# Substitutions in a nanobody against a putative class-II cAMP phosphodiesterase

The target is a putative class-II cAMP phosphodiesterase from Synechococcales.

Target sequence: MLLVGCRSGRAGLLALPLLALLASPRPLQAAAATEADMLLYTRIAALNVCVALVAEVPFDKAVVIAGETIARVIRGEHDSAIEQLGGQPLSLDELRRGSINSAVLGAAEVCPDQLPESVRRDVEAAVQRVTGSEAIPPPPQPATLPPGDAAN

Starting nanobody, numbered sequentially along the chain: EVQLVESGGGVVQPGGSLRLSCAASGFTPQSPFMYWYRQAAGIERELIASIRLMGMIIYVDSVKGRFTISRDNSENTMYLQMNSLRAEDTGLYYCASVTNPGWRDIDDFKLYWGQGTLVTVSS

The predicted pose of the binder on its target:
Amino acid sequence: MLLVGCRSGRAGLLALPLLALLASPRPLQAAAATEADMLLYTRIAALNVCVALVAEVPFDKAVVIAGETIARVIRGEHDSAIEQLGGQPLSLDELRRGSINSAVLGAAEVCPDQLPESVRRDVEAAVQRVTGSEAIPPPPQPATLPPGDAAN
Amino acid sequence: EVQLVESGGGVVQPGGSLRLSCAASGFTPQSPFMYWYRQAAGIERELIASIRLMGMIIYVDSVKGRFTISRDNSENTMYLQMNSLRAEDTGLYYCASVTNPGWRDIDDFKLYWGQGTLVTVSS
Repeated sequence: MLLVGCRSGRAGLLALPLLALLASPRPLQAAAATEADMLLYTRIAALNVCVALVAEVPFDKAVVIAGETIARVIRGEHDSAIEQLGGQPLSLDELRRGSINSAVLGAAEVCPDQLPESVRRDVEAAVQRVTGSEAIPPPPQPATLPPGDAAN
Repeated sequence: EVQLVESGGGVVQPGGSLRLSCAASGFTPQSPFMYWYRQAAGIERELIASIRLMGMIIYVDSVKGRFTISRDNSENTMYLQMNSLRAEDTGLYYCASVTNPGWRDIDDFKLYWGQGTLVTVSS
């Protein structure tokens, strides 16, 4: 009892599953961290530092822990790429340095009185160096006269 | 390059209102600090309002309660709502941005300026 019933007429319908497999959703590519992502990560890192300082964790440890955490989030969620920096993947050491900088700058804003005075002073000096009136001259004023021909 | 373009200046009577805009374009480094400055004739430019790295907003005392910074839901545009304007508010208003394009080096801040927009408060 063996039907050599050639099912070859139905074999052509099996090509549709192969086409569906080729049309399968692409693997999700990690997108570079957006400006919004980086702002959120900076906010989290800053709060981590400030909370750790309240818990009497030494500043150096608090900053390294917060920075490492954010660096690894960027590596894992975004393939080490940051949109604002051109989207090229960064090394883990570069991610650590930048994430520590973000944590320090954020903590200086959130809990300035808990930072070591030398660190607070260095952050303030770095920002003041470029926001002071002498660092980069303002653009020239546009017109030499007040509005219109007011014939003042 | 980062470019800042102010708009919304004009002539207004005392007690009136104006809304300034600062549109940013180009490559925008992480977490820019945003500032409003003004410069009256014969006076040095003064900072009047800022948005810090974490989004904290700071005003100088002379504008507190009268001026408000806000952002559009579509990013890259900051506004300055100016109410209860006075003659002493007359001047050229600039937006500025401080960015850290290196991110990895805290000493690599850059300062960018807009061209300014003129506000005249006169009767």

Every structure and binding outcome here comes from computation, not from experiment.

1. L53V in CDR2 and W103S in CDR3 are together computed to be unfavorable, so the starting nanobody remains the template for further substitutions. Its L53 rests against target T42, while W103 sits among target M38, I74, I82, L85, L90 and L95 and hydrogen-bonds to G98, N101 and S102. The variant cannot be placed reliably. Serine probably leaves that hydrophobic pocket empty, although the two changes are not tested separately.

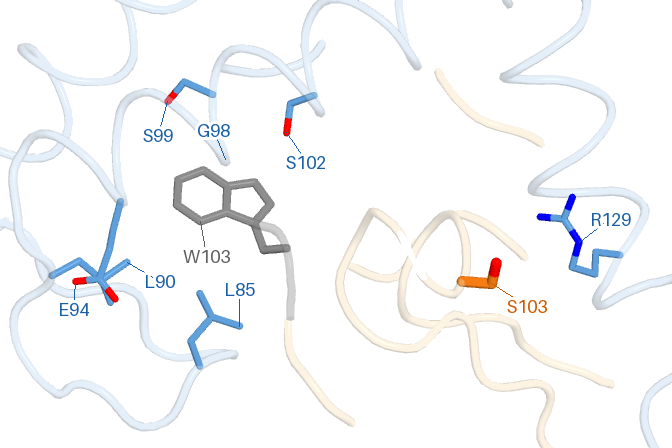
W103S overlaid on the template's pose near target L85, L90, G98 and S102, with the old side chain gray, the new one orange and target residues blue. Dashes in these pictures mark polar contacts in a single prediction; the description keeps to bonds found in a majority of the models.

2. T28S in CDR1 with L111M in CDR3 is computed to be favorable, and this variant becomes the template. T28 only grazes target Q84, whereas S28 makes a backbone hydrogen bond to it. M111 keeps leucine's contact with target V130 and adds T131, plausibly because methionine is longer and more flexible. Elsewhere, binder Q30 gains target L105, while W103 loses target I74 and L85. Either substitution could account for the improvement.

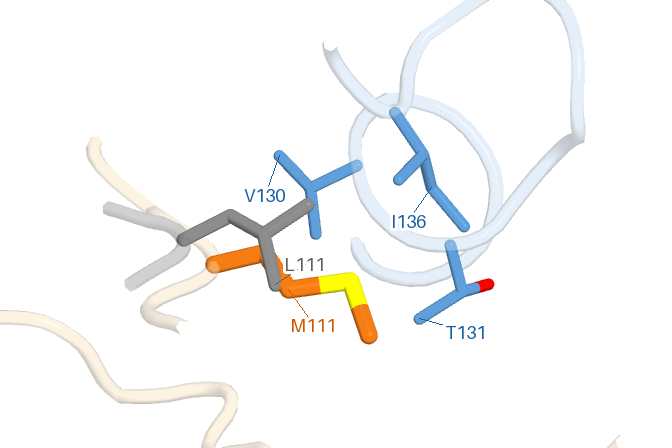
L111M beside target V130, T131 and I136.

3. Combining P29F in CDR1 with L53P is computed to be about neutral, and the template is kept. The binder shifts, with F29 retaining proline's hydrophobic partners, target M38, I82 and L85. P53, which has no amide hydrogen, loses target T42 and L105, and the backbone hydrogen bonds from binder positions 53, 55 and 56 to target E109 disappear. New packing by binder W103 and I106 may offset those losses.

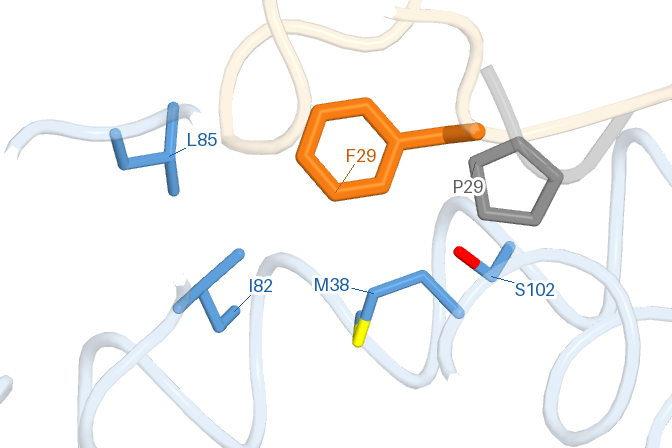
P29F near target M38, I82 and L85, with the old binder overlaid on the new pose.

4. F33V in CDR1 plus I106R in CDR3 is computed to be strongly unfavorable. In the template, F33 touches target V127, and I106 lies against target N101 and L105. No dependable pose emerges for the variant. Shrinking an aromatic side chain and putting a charge beside a leucine could each disrupt this largely nonpolar packing.

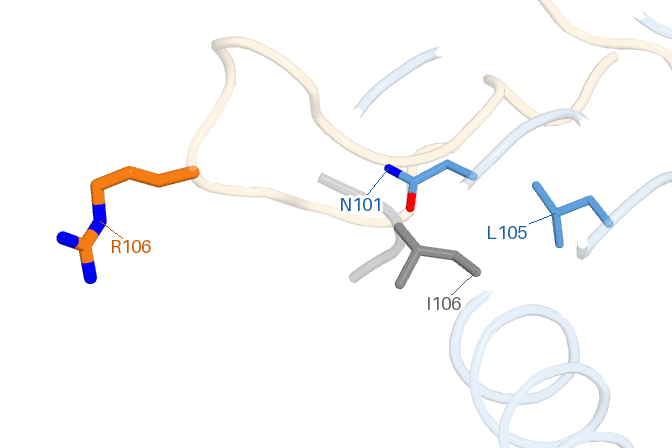
I106R overlaid on the template's pose beside target N101 and L105.

5. With M54F in CDR2 and V98L in CDR3, the computed result is strongly unfavorable. M54 fits among target R43, A46, G106, E109 and V110, and V98 meets target V130. Both replacements stay hydrophobic, yet the variant has no clear placement. Shape is a likely problem, since a rigid ring or a longer branched chain may not fit the same space.

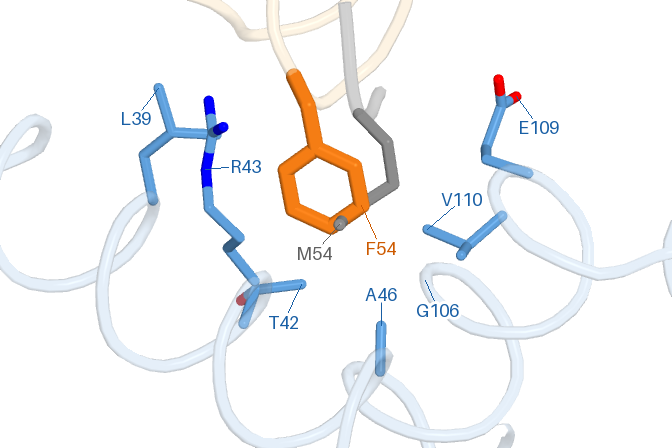
M54F among target R43, A46, G106, E109 and V110.

6. S31Y in CDR1, paired with I106D, is computed to be highly unfavorable. S31 only brushes target L39, and without a trustworthy pose it is unclear whether tyrosine has room there. Aspartate at binder position 106, like arginine in trial 4, puts a charge where isoleucine meets target L105, which may be costly whatever its sign.

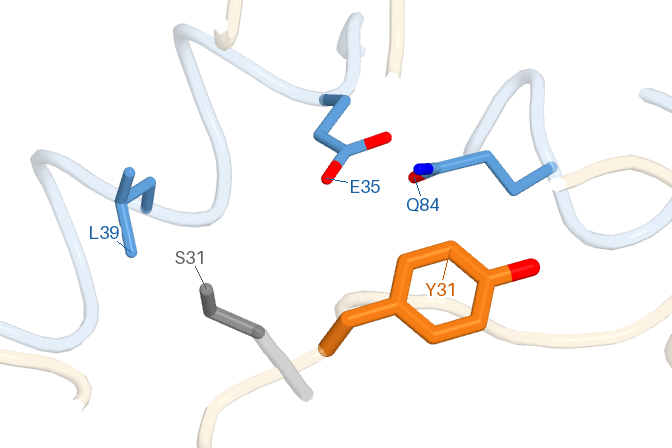
S31Y near target E35, L39 and Q84.

7. The CDR2 substitutions R52N and M54D are computed to be strongly unfavorable. Both original residues lie against target E109, and the variant finds no convincing position. Removing a positive charge and adding a negative one beside that glutamate probably creates repulsion. Aspartate is also a poor match for target A46 and V110.

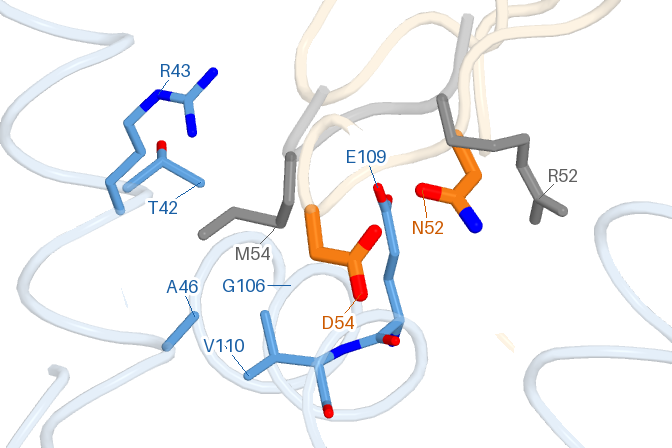
M54D and R52N overlaid on the template's pose near target R43, A46, E109 and V110.

8. L53V and M56T, both in CDR2, are computed to be strongly favorable and are carried into the template. V53 gives up target T42 but keeps L105 and the backbone hydrogen bond to E109. T56 preserves methionine's contacts with target E109 and adds a hydrogen bond through its hydroxyl, a plausible source of the gain. Binder Q30 picks up target S102 and F33 reaches target L105, while W103 loses target L90 and R104 its backbone bond to target N101. The presence of L53V here suggests that W103S was the liability in trial 1.

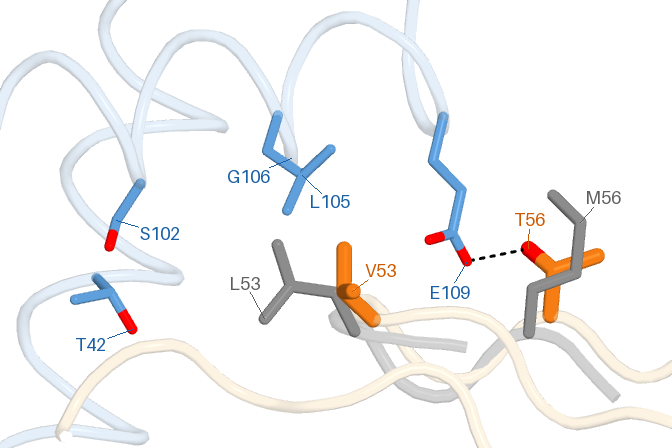
L53V and M56T beside target T42, L105 and E109.

9. The pair R52G and M111K is computed to be unfavorable. K111 still contacts target V130 and T131, but G52 is left with almost no hold on target E109. Lost arginine packing, a looser loop or a charge beside valine could each contribute. New contacts from binder R104 and I106 to target N101 apparently do not compensate.

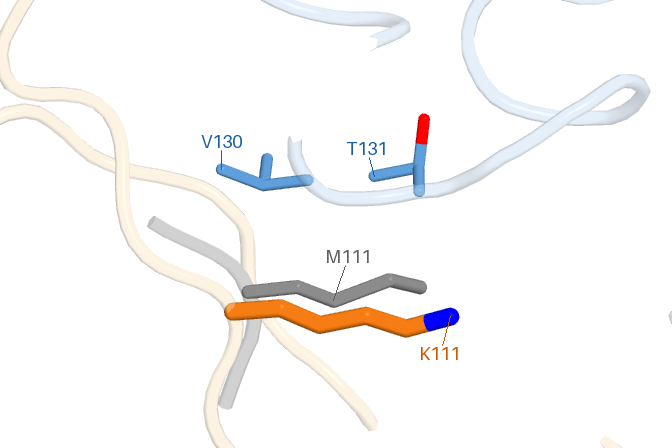
M111K beside target V130 and T131.

10. For P29F with R52H, the computed effect is strongly unfavorable. P29 normally nestles against target M38, I82, Q84 and L85, and the variant's placement is uncertain. Since P29F was part of a neutral pair in trial 3, suspicion falls on the shorter, mostly uncharged histidine beside target E109. The template has changed since then, however, so this is tentative.

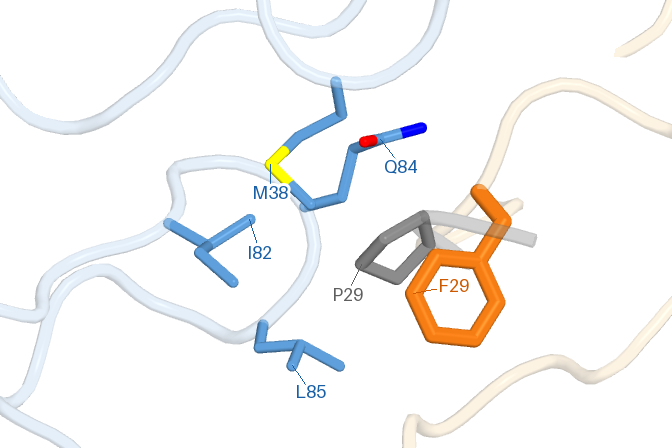
P29F overlaid on the template's pose near target M38, I82, Q84 and L85.

11. Introducing S28D and M111F is computed to be highly unfavorable. The template's S28 makes a backbone bond to target Q84, and M111 lies across target V130 and T131. The variant yields no reliable complex to inspect. Aspartate may disturb CDR1, or phenylalanine may be too rigid to follow the target helix as methionine does.

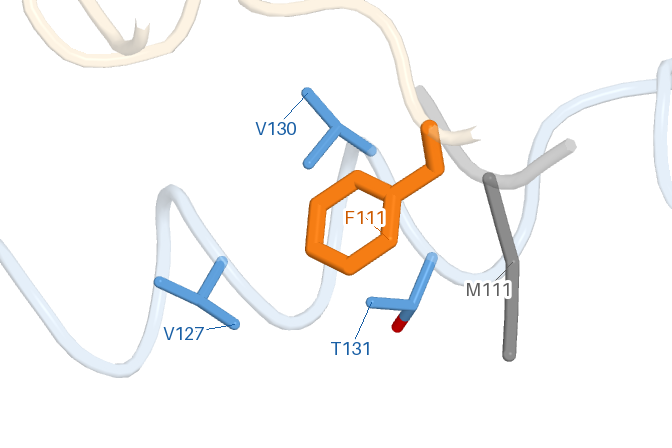
M111F beside target V127, V130 and T131.

12. P29R together with T56K is computed to be strongly unfavorable. No well-defined pose results, but arginine would bring a charge to the hydrophobic patch around target M38 and I82. Lysine might seem a natural partner for target E109, yet it is much longer than threonine and lacks the hydroxyl that bonds there.

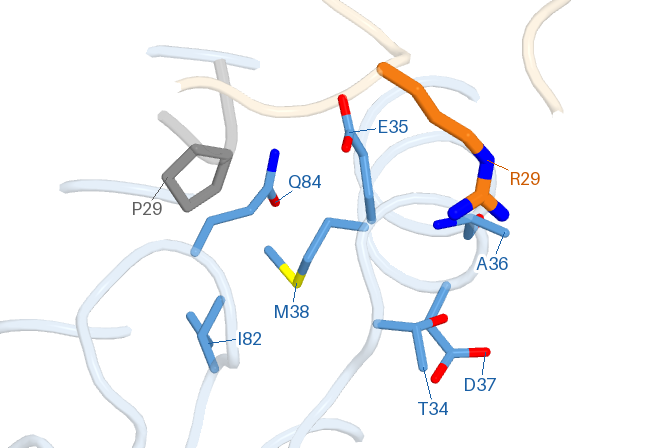
P29R overlaid on the template's pose near target E35, M38, I82 and Q84.

13. In CDR1, P29N and Y35F are computed to be strongly unfavorable. F35 keeps tyrosine's contact with target T131, but N29 leaves the patch around target M38 and hydrogen-bonds to E109 as the binder moves. Binder F27 and S28 lose their bonds to target Q84, and Q30 its bond to target S102. A new salt bridge from R52 to target E124 appears to be a poor exchange for that anchoring.

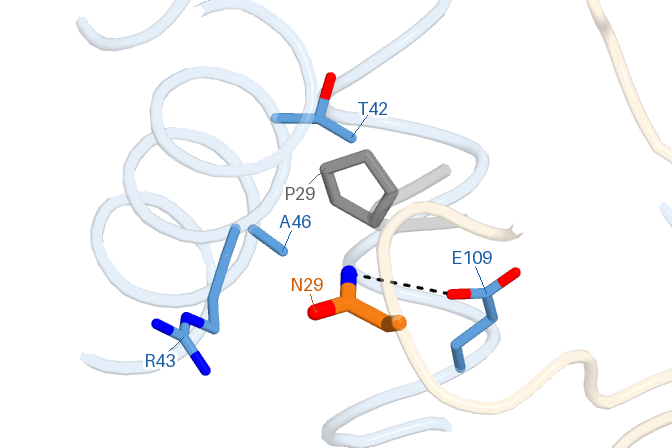
P29N near target T42, R43, A46 and E109, with the old binder overlaid on the new pose.

14. F27G in CDR1 and R104S in CDR3 give a result computed to be unfavorable. G27 loses the backbone bond to target Q84. R104 had a salt bridge to target E94 and a backbone bond to R97, whereas S104 has only a backbone bond to target N101. The pose shifts, taking binder F33 and V53 off target L105. These losses seem to outweigh a new salt bridge from R52 to target E109.

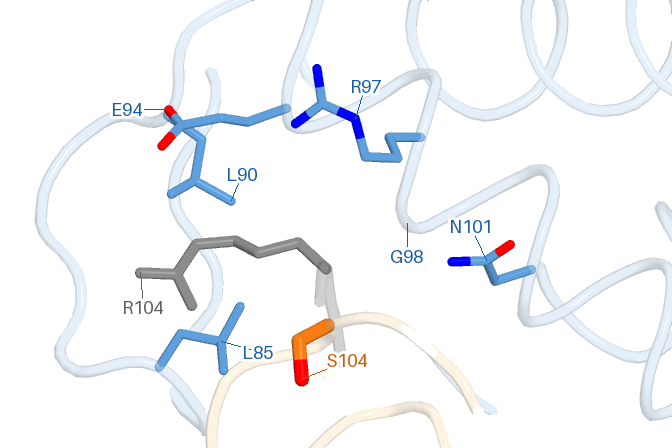
R104S near target E94, R97 and N101.

15. P29F combined with M54L is computed to be highly unfavorable. In the shifted pose, F29 has no consistent partner on the target. L54 keeps target R43, G106 and E109 but loses A46, L47 and V110, suggesting that branched leucine cannot reach as far as methionine. Binder Q30 also loses its hydrogen bond to target S102.

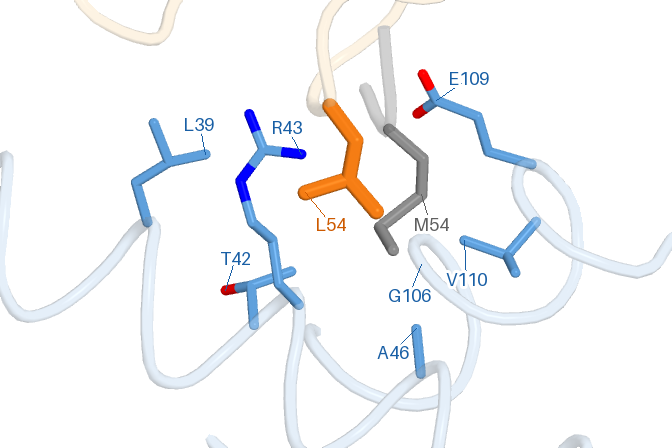
M54L among target R43, A46, G106, E109 and V110.

16. The neighboring substitutions R52H and V53Y are computed to be strongly unfavorable. In the template, R52 leans on target E109, and V53 touches target L105 while its backbone bonds to E109. The variant cannot be positioned with confidence. Tyrosine may crowd the loop away from the glutamate, and histidine may replace arginine poorly.

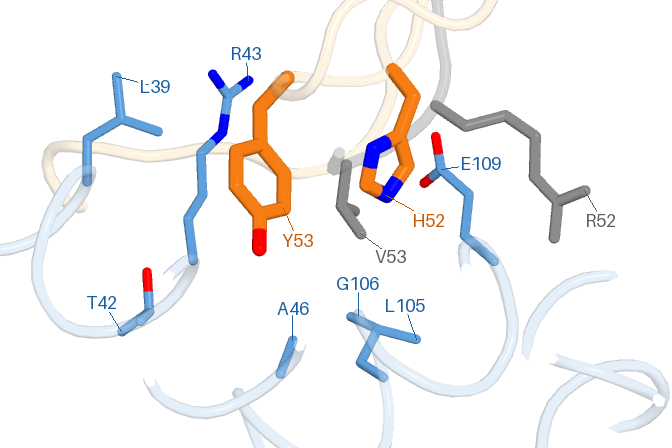
V53Y and R52H overlaid on the template's pose near target T42, L105 and E109.

The best design overall comes from trial 8. It carries T28S, L53V, M56T and L111M, has a confidently modelled interface, and is computed to be far more favorable than the start.

Final sequence: EVQLVESGGGVVQPGGSLRLSCAASGFSPQSPFMYWYRQAAGIERELIASIRVMGTIIYVDSVKGRFTISRDNSENTMYLQMNSLRAEDTGLYYCASVTNPGWRDIDDFKMYWGQGTLVTVSS

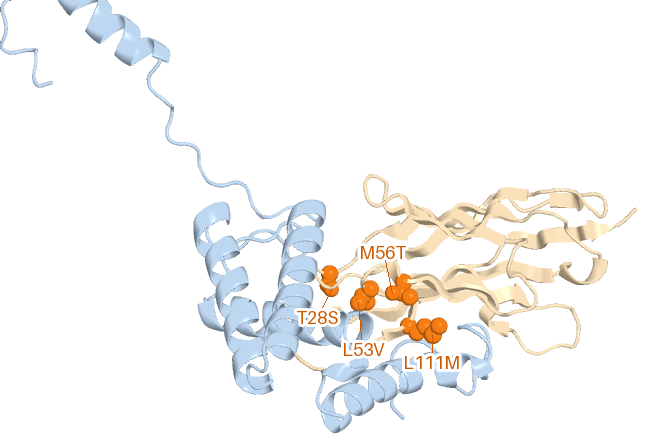
The whole final complex, with the target pale blue, the binder pale orange and the side chains that differ from the start as orange spheres.

Because substitutions came in pairs, the preferences at single positions are inferences. In CDR2, the predictions favor a loop that surrounds target E109 with backbone hydrogen bonds, supported by arginine at 52, a compact valine at 53 and a threonine hydroxyl at 56. Flexible methionine at 54 suits the pocket lined by target A46, L47 and V110.

In CDR1, they favor backbone bonds from positions 27 and 28 to target Q84, proline at 29 against target M38, I82 and L85, and glutamine at 30 bonding to target S102. In CDR3, they favor tryptophan at 103 in its hydrophobic pocket and arginine at 104 opposite target E94. Nonpolar binder residues F33, V98, F109 and M111 cover the surface formed by target L105, V127 and V130.

The predictions argue against charges at binder positions 29, 54, 106 and 111, aromatic rings at 53, 54 and 111, and shortening R52, W103 or R104.